The binder covers a patch of the bacterial pilus assembly protein PilZ made of beta strands and neighboring loops, where nonpolar side chains lie among charged and polar ones. It is a helical minibinder of 68 residues. All structures and binding outcomes here are computational predictions, and none comes from an assay.

Target sequence: MTEKRIIGRLKKRLTIRFGIDSASRVAFSEDLSATGMFIKTANVCPPNSRIRIEFTVDDHLVQVDARVMWAKKVPQNLFHLVKKSGMGVRFLRFQAGEEHFQRFLGAV

Starting binder sequence: SLEEAVFEGGVDDFVEALEKKSGKKYSRSKSRAIFLKIAREFEKVMGIPREFMHMFVDEIAEYVLKNQ

Folding the sequences together gives this model.
Amino acid sequence: MTEKRIIGRLKKRLTIRFGIDSASRVAFSEDLSATGMFIKTANVCPPNSRIRIEFTVDDHLVQVDARVMWAKKVPQNLFHLVKKSGMGVRFLRFQAGEEHFQRFLGAV
Amino acid sequence: SLEEAVFEGGVDDFVEALEKKSGKKYSRSKSRAIFLKIAREFEKVMGIPREFMHMFVDEIAEYVLKNQ
């Protein structure tokens, strides 16, 4: 049994902006971690796309480049688990706000 | 690595979910083996890296408990 969390993971709805050339599209994220997030959007990008992501944590701007790792919902035949449209992205490089993001995750 | 740490946190969440939903105690090592097996199928079928598995913990726990 684990008595404490080592690395932050959060089920919390955040408003974020994302896009290929600029973070121009608005969406929500309801799952995030130190390594990535799920972006809930009908405007999915193909897997391996590079995107820019912007959001605010504790009034600090976070800007991060990410790669789309998977898009659309998990197949029903494995589980009747998830029916969310969107994409899972892995963070590649923070351009701003990394320290604030890490503190935000560690506070939870 | 950070990715491995996030995955292991997902295992901890999975054990917590199993215990909360069932009222029983679960071995972390046995629960990890189950979670990893499912994670490998998610990666094989959908290309979802295992560090994202924490996002599906509640659903996986429900599935496992229904199929015991």

Each variant is made from the best design so far and compared with it. Edits always name binder residues.

## Y63E

In which direction does Y63E move binding, if at all?

Result: No real change is predicted. On binder helix 3, Y63 rests against target L81, which glutamate only grazes. That packing seems to matter little, and the starting design stays.

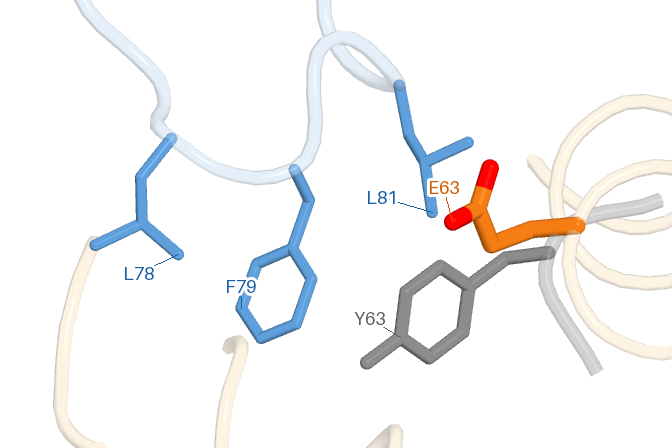
Y63E beside target L78, F79 and L81, with the old side chain gray, the new one orange and target residues blue. The close-ups each come from a single predicted structure, whose polar contacts are dashed; the discussion ignores those that don't recur across predictions.

## L2I

Does L2I make the binder stick better?

Result: No, predicted binding stays roughly where it was. On helix 1, leucine touches target A34 and T35, while isoleucine reaches only T35, apparently at little cost. Leucine stays.

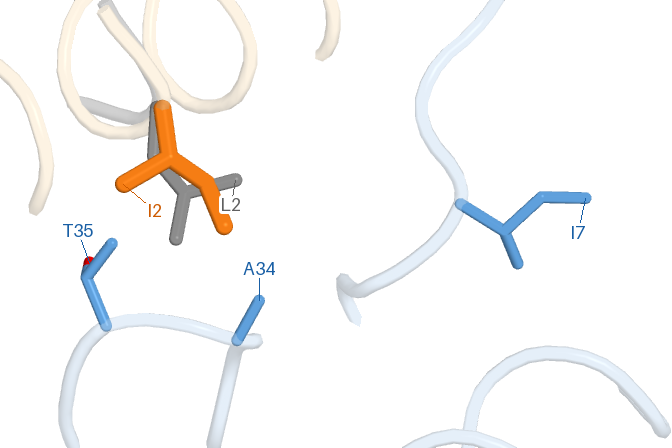
L2I with target I7, A34 and T35.

## Y63W

How is Y63W expected to compare with the best design so far?

Result: Binding is likely comparable. Tryptophan gives up tyrosine's packing against target L81 and finds no lasting replacement, again suggesting that this position contributes little. The edit is dropped.

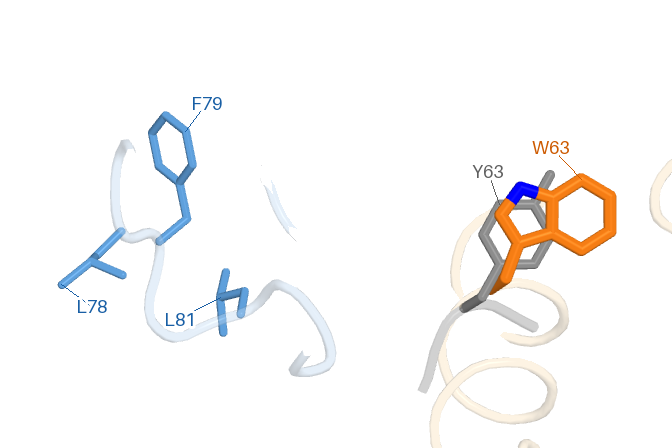
Y63W with target L78, F79 and L81.

## V45M

What affinity change is expected for V45M?

Result: None to speak of is predicted. This helix 2 position trades target L78 for P75 in the same loop, and binder P49 gains contact with target W70. The exchange appears even, and valine stays.

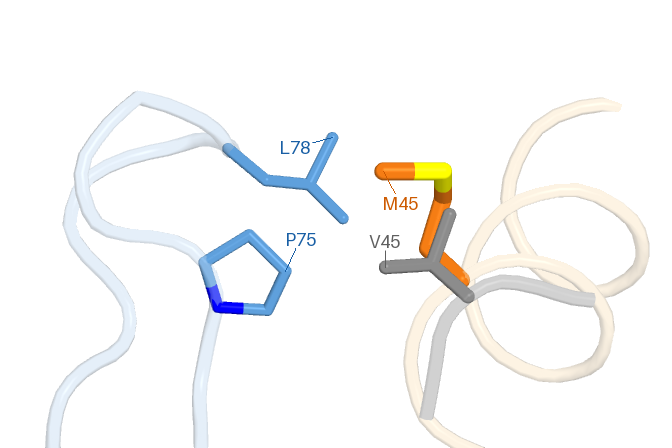
V45M near target P75 and L78.

## H54W

True or false: the H54W variant binds less tightly than the best design so far?

Result: False; it is predicted to bind more tightly. On helix 3, histidine touches target R9 and S33. Tryptophan keeps these and adds L10, K11, D31 and L32, so its broad double ring probably covers the target strands more fully. Binder E51 also gains a hydrogen bond to target T35, while binder V6 loses target S33. H54W is carried forward.

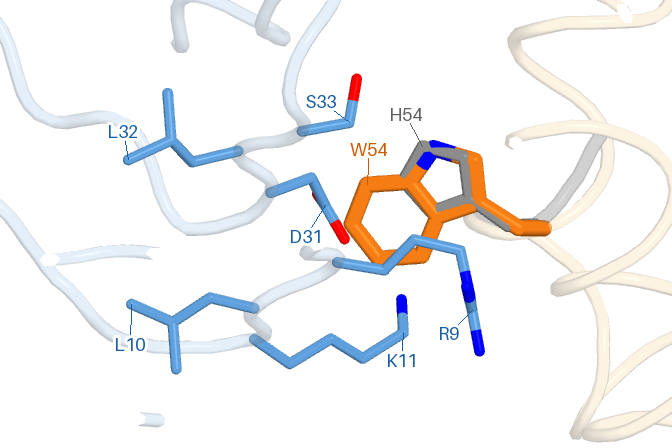
H54W against target R9 to K11 and D31 to S33.

## A5L and M46F

Which way, if either, does binding move with A5L and M46F together?

Result: Predicted binding improves. On helix 1, leucine meets target I7, as alanine does. On helix 2, methionine lies against target V74 and P75, and phenylalanine against P75 and L78. Binder V6 loses target I7, and binder E41 loses target F79. The larger side chains may bury more nonpolar loop surface, but neither edit can be credited alone. Both are carried forward.

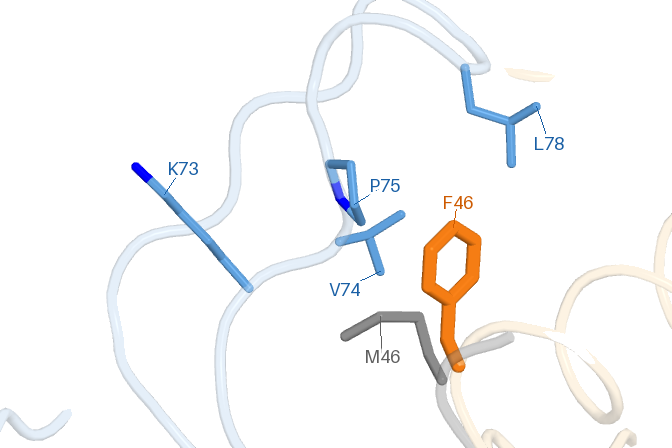
M46F beside target K73, V74, P75 and L78.

## V6I and I38K

Do V6I and I38K help the binder hold on?

Result: No, modelled binding is about the same. On helix 1, isoleucine keeps valine's contact with target R9 and adds I7 and T35. On helix 2, the change to lysine gives up target F79, and binder F42 loses target L81. A gain may offset a loss, or both edits may be neutral. Neither is kept.

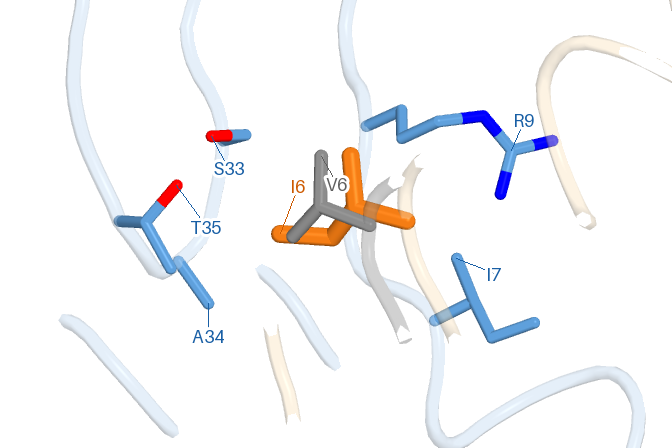
V6I among target I7, R9, S33, A34 and T35.

## W54L

What is the expected outcome of W54L?

Result: Binding is likely much impaired. Tryptophan spans target R9 to K11 and D31 to S33, whereas with leucine the binder cannot be placed reliably. A smaller, branched side chain probably cannot replace the flat ring. Tryptophan stays.

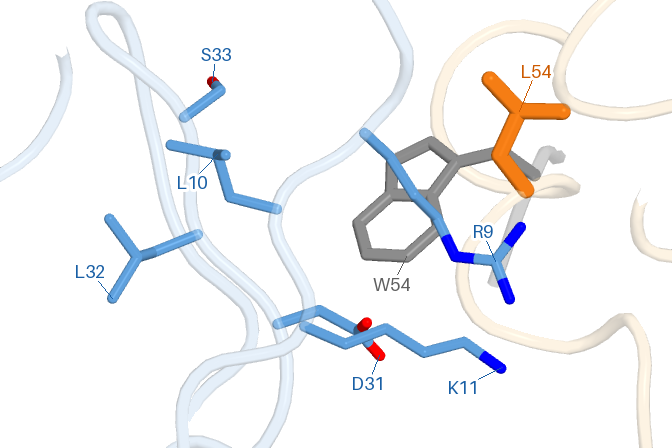
W54L with target R9 to K11 and D31 to S33.

## F52A

How is affinity expected to respond to F52A?

Result: A large decrease is predicted. On helix 3, phenylalanine nestles among target M69, W70, G88 and V89. The alanine variant has no dependable bound model, plausibly because a methyl group leaves this nonpolar site empty. The edit is dropped.

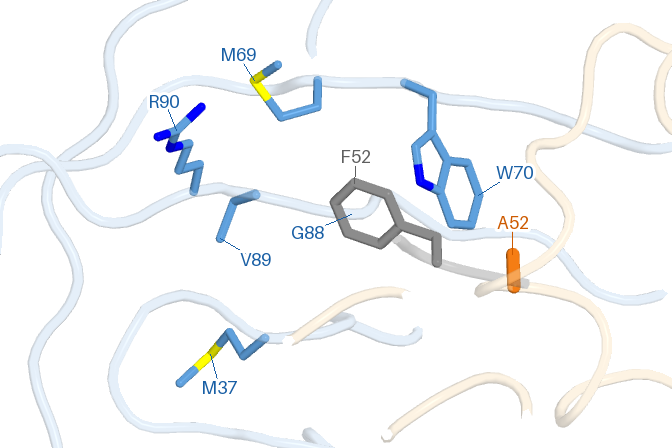
F52A with target M37, M69, W70 and G88 to R90.

## F52Y

True or false: F52Y loosens the binder's hold?

Result: True, it is predicted to bind far less tightly. Tyrosine adds only a hydroxyl, yet no trustworthy bound arrangement emerges. The site by target M69 and W70 may lack room or a hydrogen-bond partner for it. Together with F52A, this suggests a close fit to phenylalanine, which stays.

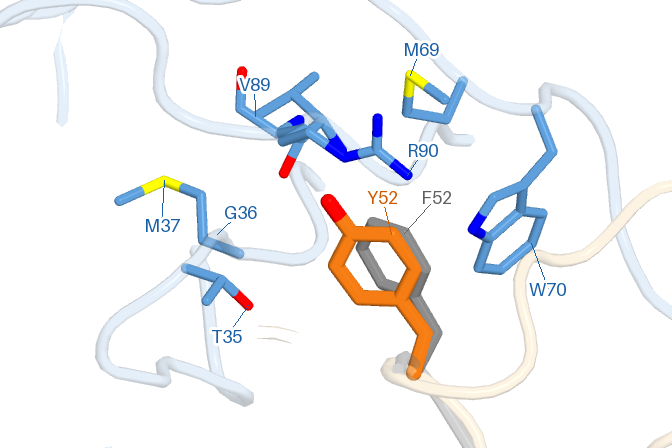
F52Y laid onto the earlier design's pose, with target T35 to M37, M69, W70, V89 and R90.

## G47V and P49Y

In which direction, if any, do G47V and P49Y shift binding?

Result: Predicted binding deteriorates sharply. Both sit in the binder loop before helix 3. Valine, like glycine, only brushes target M69 and W70, while tyrosine keeps proline's contact with M69 but loses W70. Binder V6 gains target I7, and binder F56 loses target K83. These shifts hardly explain so large a drop. Glycine and proline may shape the turn, though their roles are not separated here. Both stay.

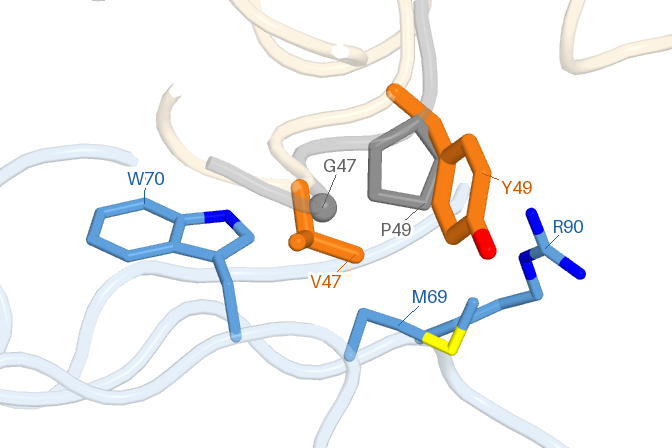
P49Y and G47V near target M69, W70 and R90.

## E59N

Does the binder stick better with E59N?

Result: No, computed binding is roughly unchanged. Glutamate and asparagine both lean on target L81 from helix 3, so the negative charge seems unnecessary there. The edit is not kept.

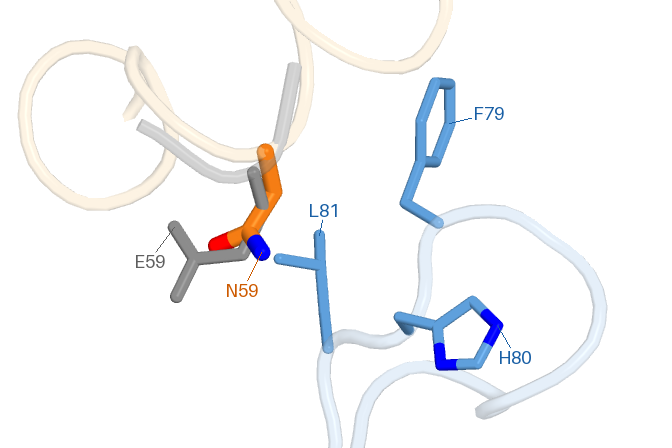
E59N beside target F79, H80 and L81.

## I48K

How should I48K fare against the best design so far?

Result: Binding is likely far weaker. Isoleucine in the binder loop lies against target W70, and with lysine the binder's placement becomes uncertain. Burying a charge at this nonpolar contact is probably costly. Isoleucine stays.

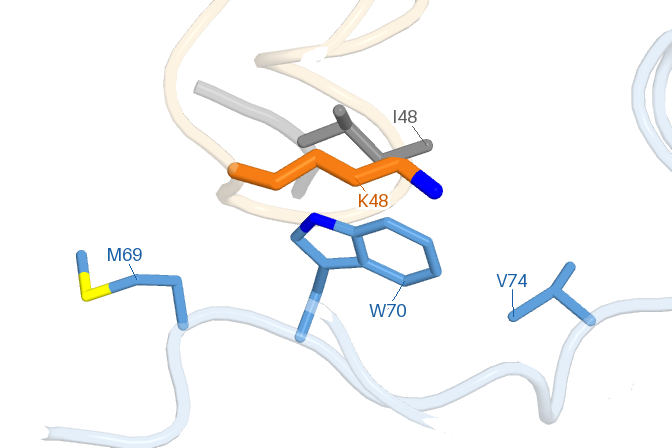
I48K with target M69, W70 and V74.

## G9N and D13I

What affinity change is expected from G9N with D13I?

Result: A steep predicted decrease. On helix 1, binder G9 makes a backbone hydrogen bond to target R9, and binder D13 forms a salt bridge with it. Asparagine instead touches target I7, and isoleucine merely rests against the arginine. Binder V6 also loses target R9, and binder W54 loses target L10 and K11. Losing the polar hold on the arginine may unsettle nearby packing, though neither edit can be blamed alone. Both are dropped.

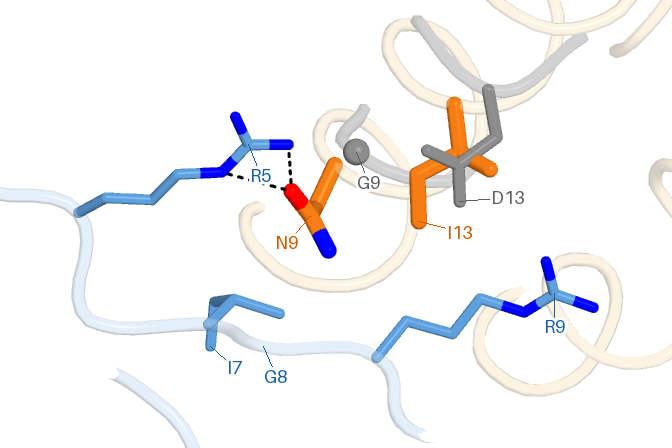
G9N and D13I with target R5, I7, G8 and R9.

## W54Y

True or false: W54Y binds less tightly than the best design so far?

Result: True, its predicted binding is weaker. Tyrosine still packs against target R9, D31 and S33 and hydrogen bonds to the backbone of L32 and S33, but it loses L10 and K11. It fares better than leucine, suggesting that a ring helps and that breadth matters more than the new hydrogen bonds. Tryptophan stays.

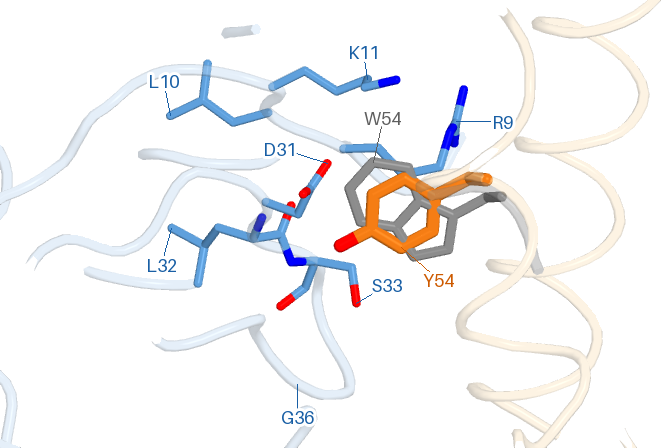
W54Y with target R9 to K11, D31 to S33 and G36.

## E51D

Which way, if either, does E51D take binding?

Result: Modelled binding improves. On helix 3, both acids hydrogen bond to target T35 and form a salt bridge with target R90, so their own contacts do not explain the gain. Elsewhere, binder E3 gains a salt bridge with target R90, binder P49 packs against that arginine, and binder F52 reaches target G36, while binder F56 loses target W70. The shorter acid may let its neighbors settle closer. E51D is carried forward.

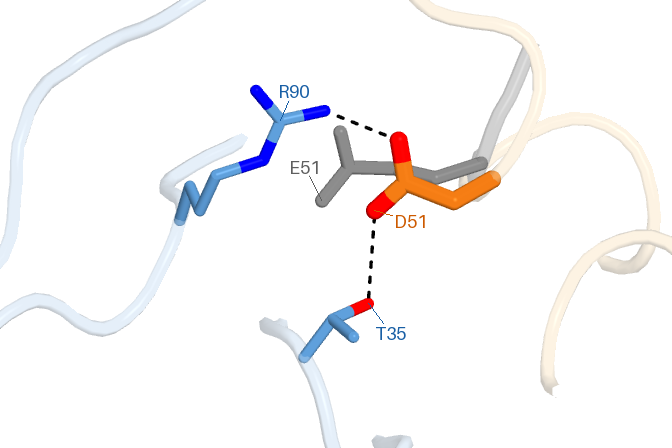
E51D with target T35 and R90.

## L5F

Does L5F give the binder a better grip?

Result: No, it makes predicted binding worse. Leucine on helix 1 meets target I7, whereas phenylalanine shifts to target R5 and I6. Binder I38, F52 and F56 lose target F79, G88 and V74, respectively. The ring may be too bulky for a spot that accepts alanine or leucine, nudging the whole binder. Leucine stays.

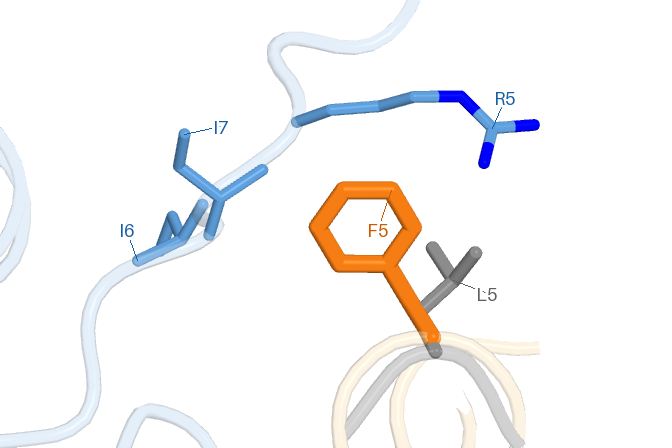
L5F beside target R5, I6 and I7.

## M55E

What binding outcome is expected for M55E?

Result: Binding is likely severely impaired. On helix 3, methionine packs against target D31, M37 and F38, with a backbone hydrogen bond to target K11. Of these, glutamate keeps only the F38 packing, and it brings a negative charge close to target D31. Binder E3 loses target T35, and binder V6 and G9 lose target R9.

There are gains too: the glutamate forms salt bridges with target K83 and K84, as binder D58 does with target R9, and binder W54 and F56 reach target M37 and W70, respectively. Repulsion and lost packing probably outweigh them. Methionine stays.

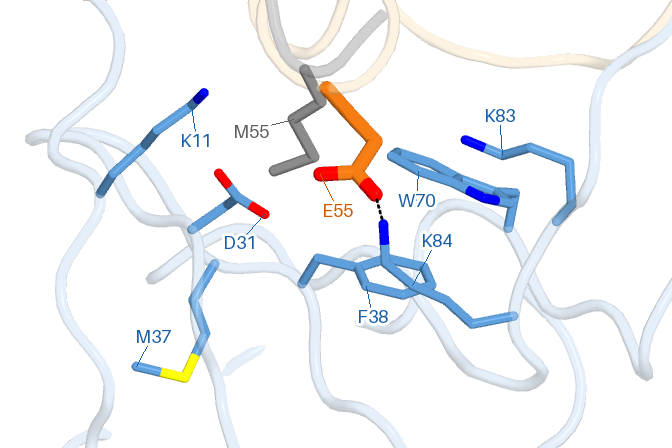
M55E among target K11, D31, M37, F38, W70, K83 and K84.

## What PilZ wants from a binder

The best design overall carries A5L, M46F, E51D and H54W. It is predicted to bind far better than the starting design, and its interface is modelled with confidence.

Final binder sequence: SLEELVFEGGVDDFVEALEKKSGKKYSRSKSRAIFLKIAREFEKVFGIPRDFMWMFVDEIAEYVLKNQ

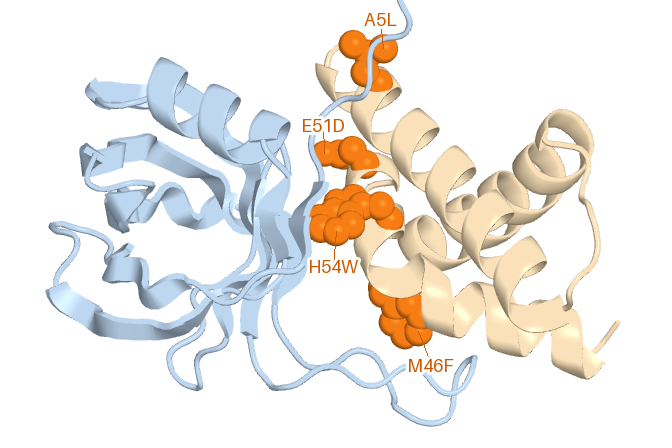
The final complex, with the target pale blue, the binder pale orange and side chains that differ from the start as orange spheres.

The predictions favor a nonpolar core on binder helix 3 and the loop before it: broad W54 across the target strands, F52 beside target M69 and W70, uncharged M55 by target D31 and F38, and I48 against target W70. Around this core they favor a short acid at binder position 51 for target T35 and R90, and binder G9 and D13 together for target R9. Binder L5 and F46, favored as a pair, cover nonpolar parts of the target loops.

The predictions disfavor leucine or tyrosine in place of binder W54, shrinking F52 or adding a hydroxyl to it, lysine at 48, glutamate at 55, phenylalanine at 5, and bulky replacements for G47 and P49 together. The edits tried at binder positions 2, 45, 59 and 63, and at 6 and 38 jointly, make little predicted difference.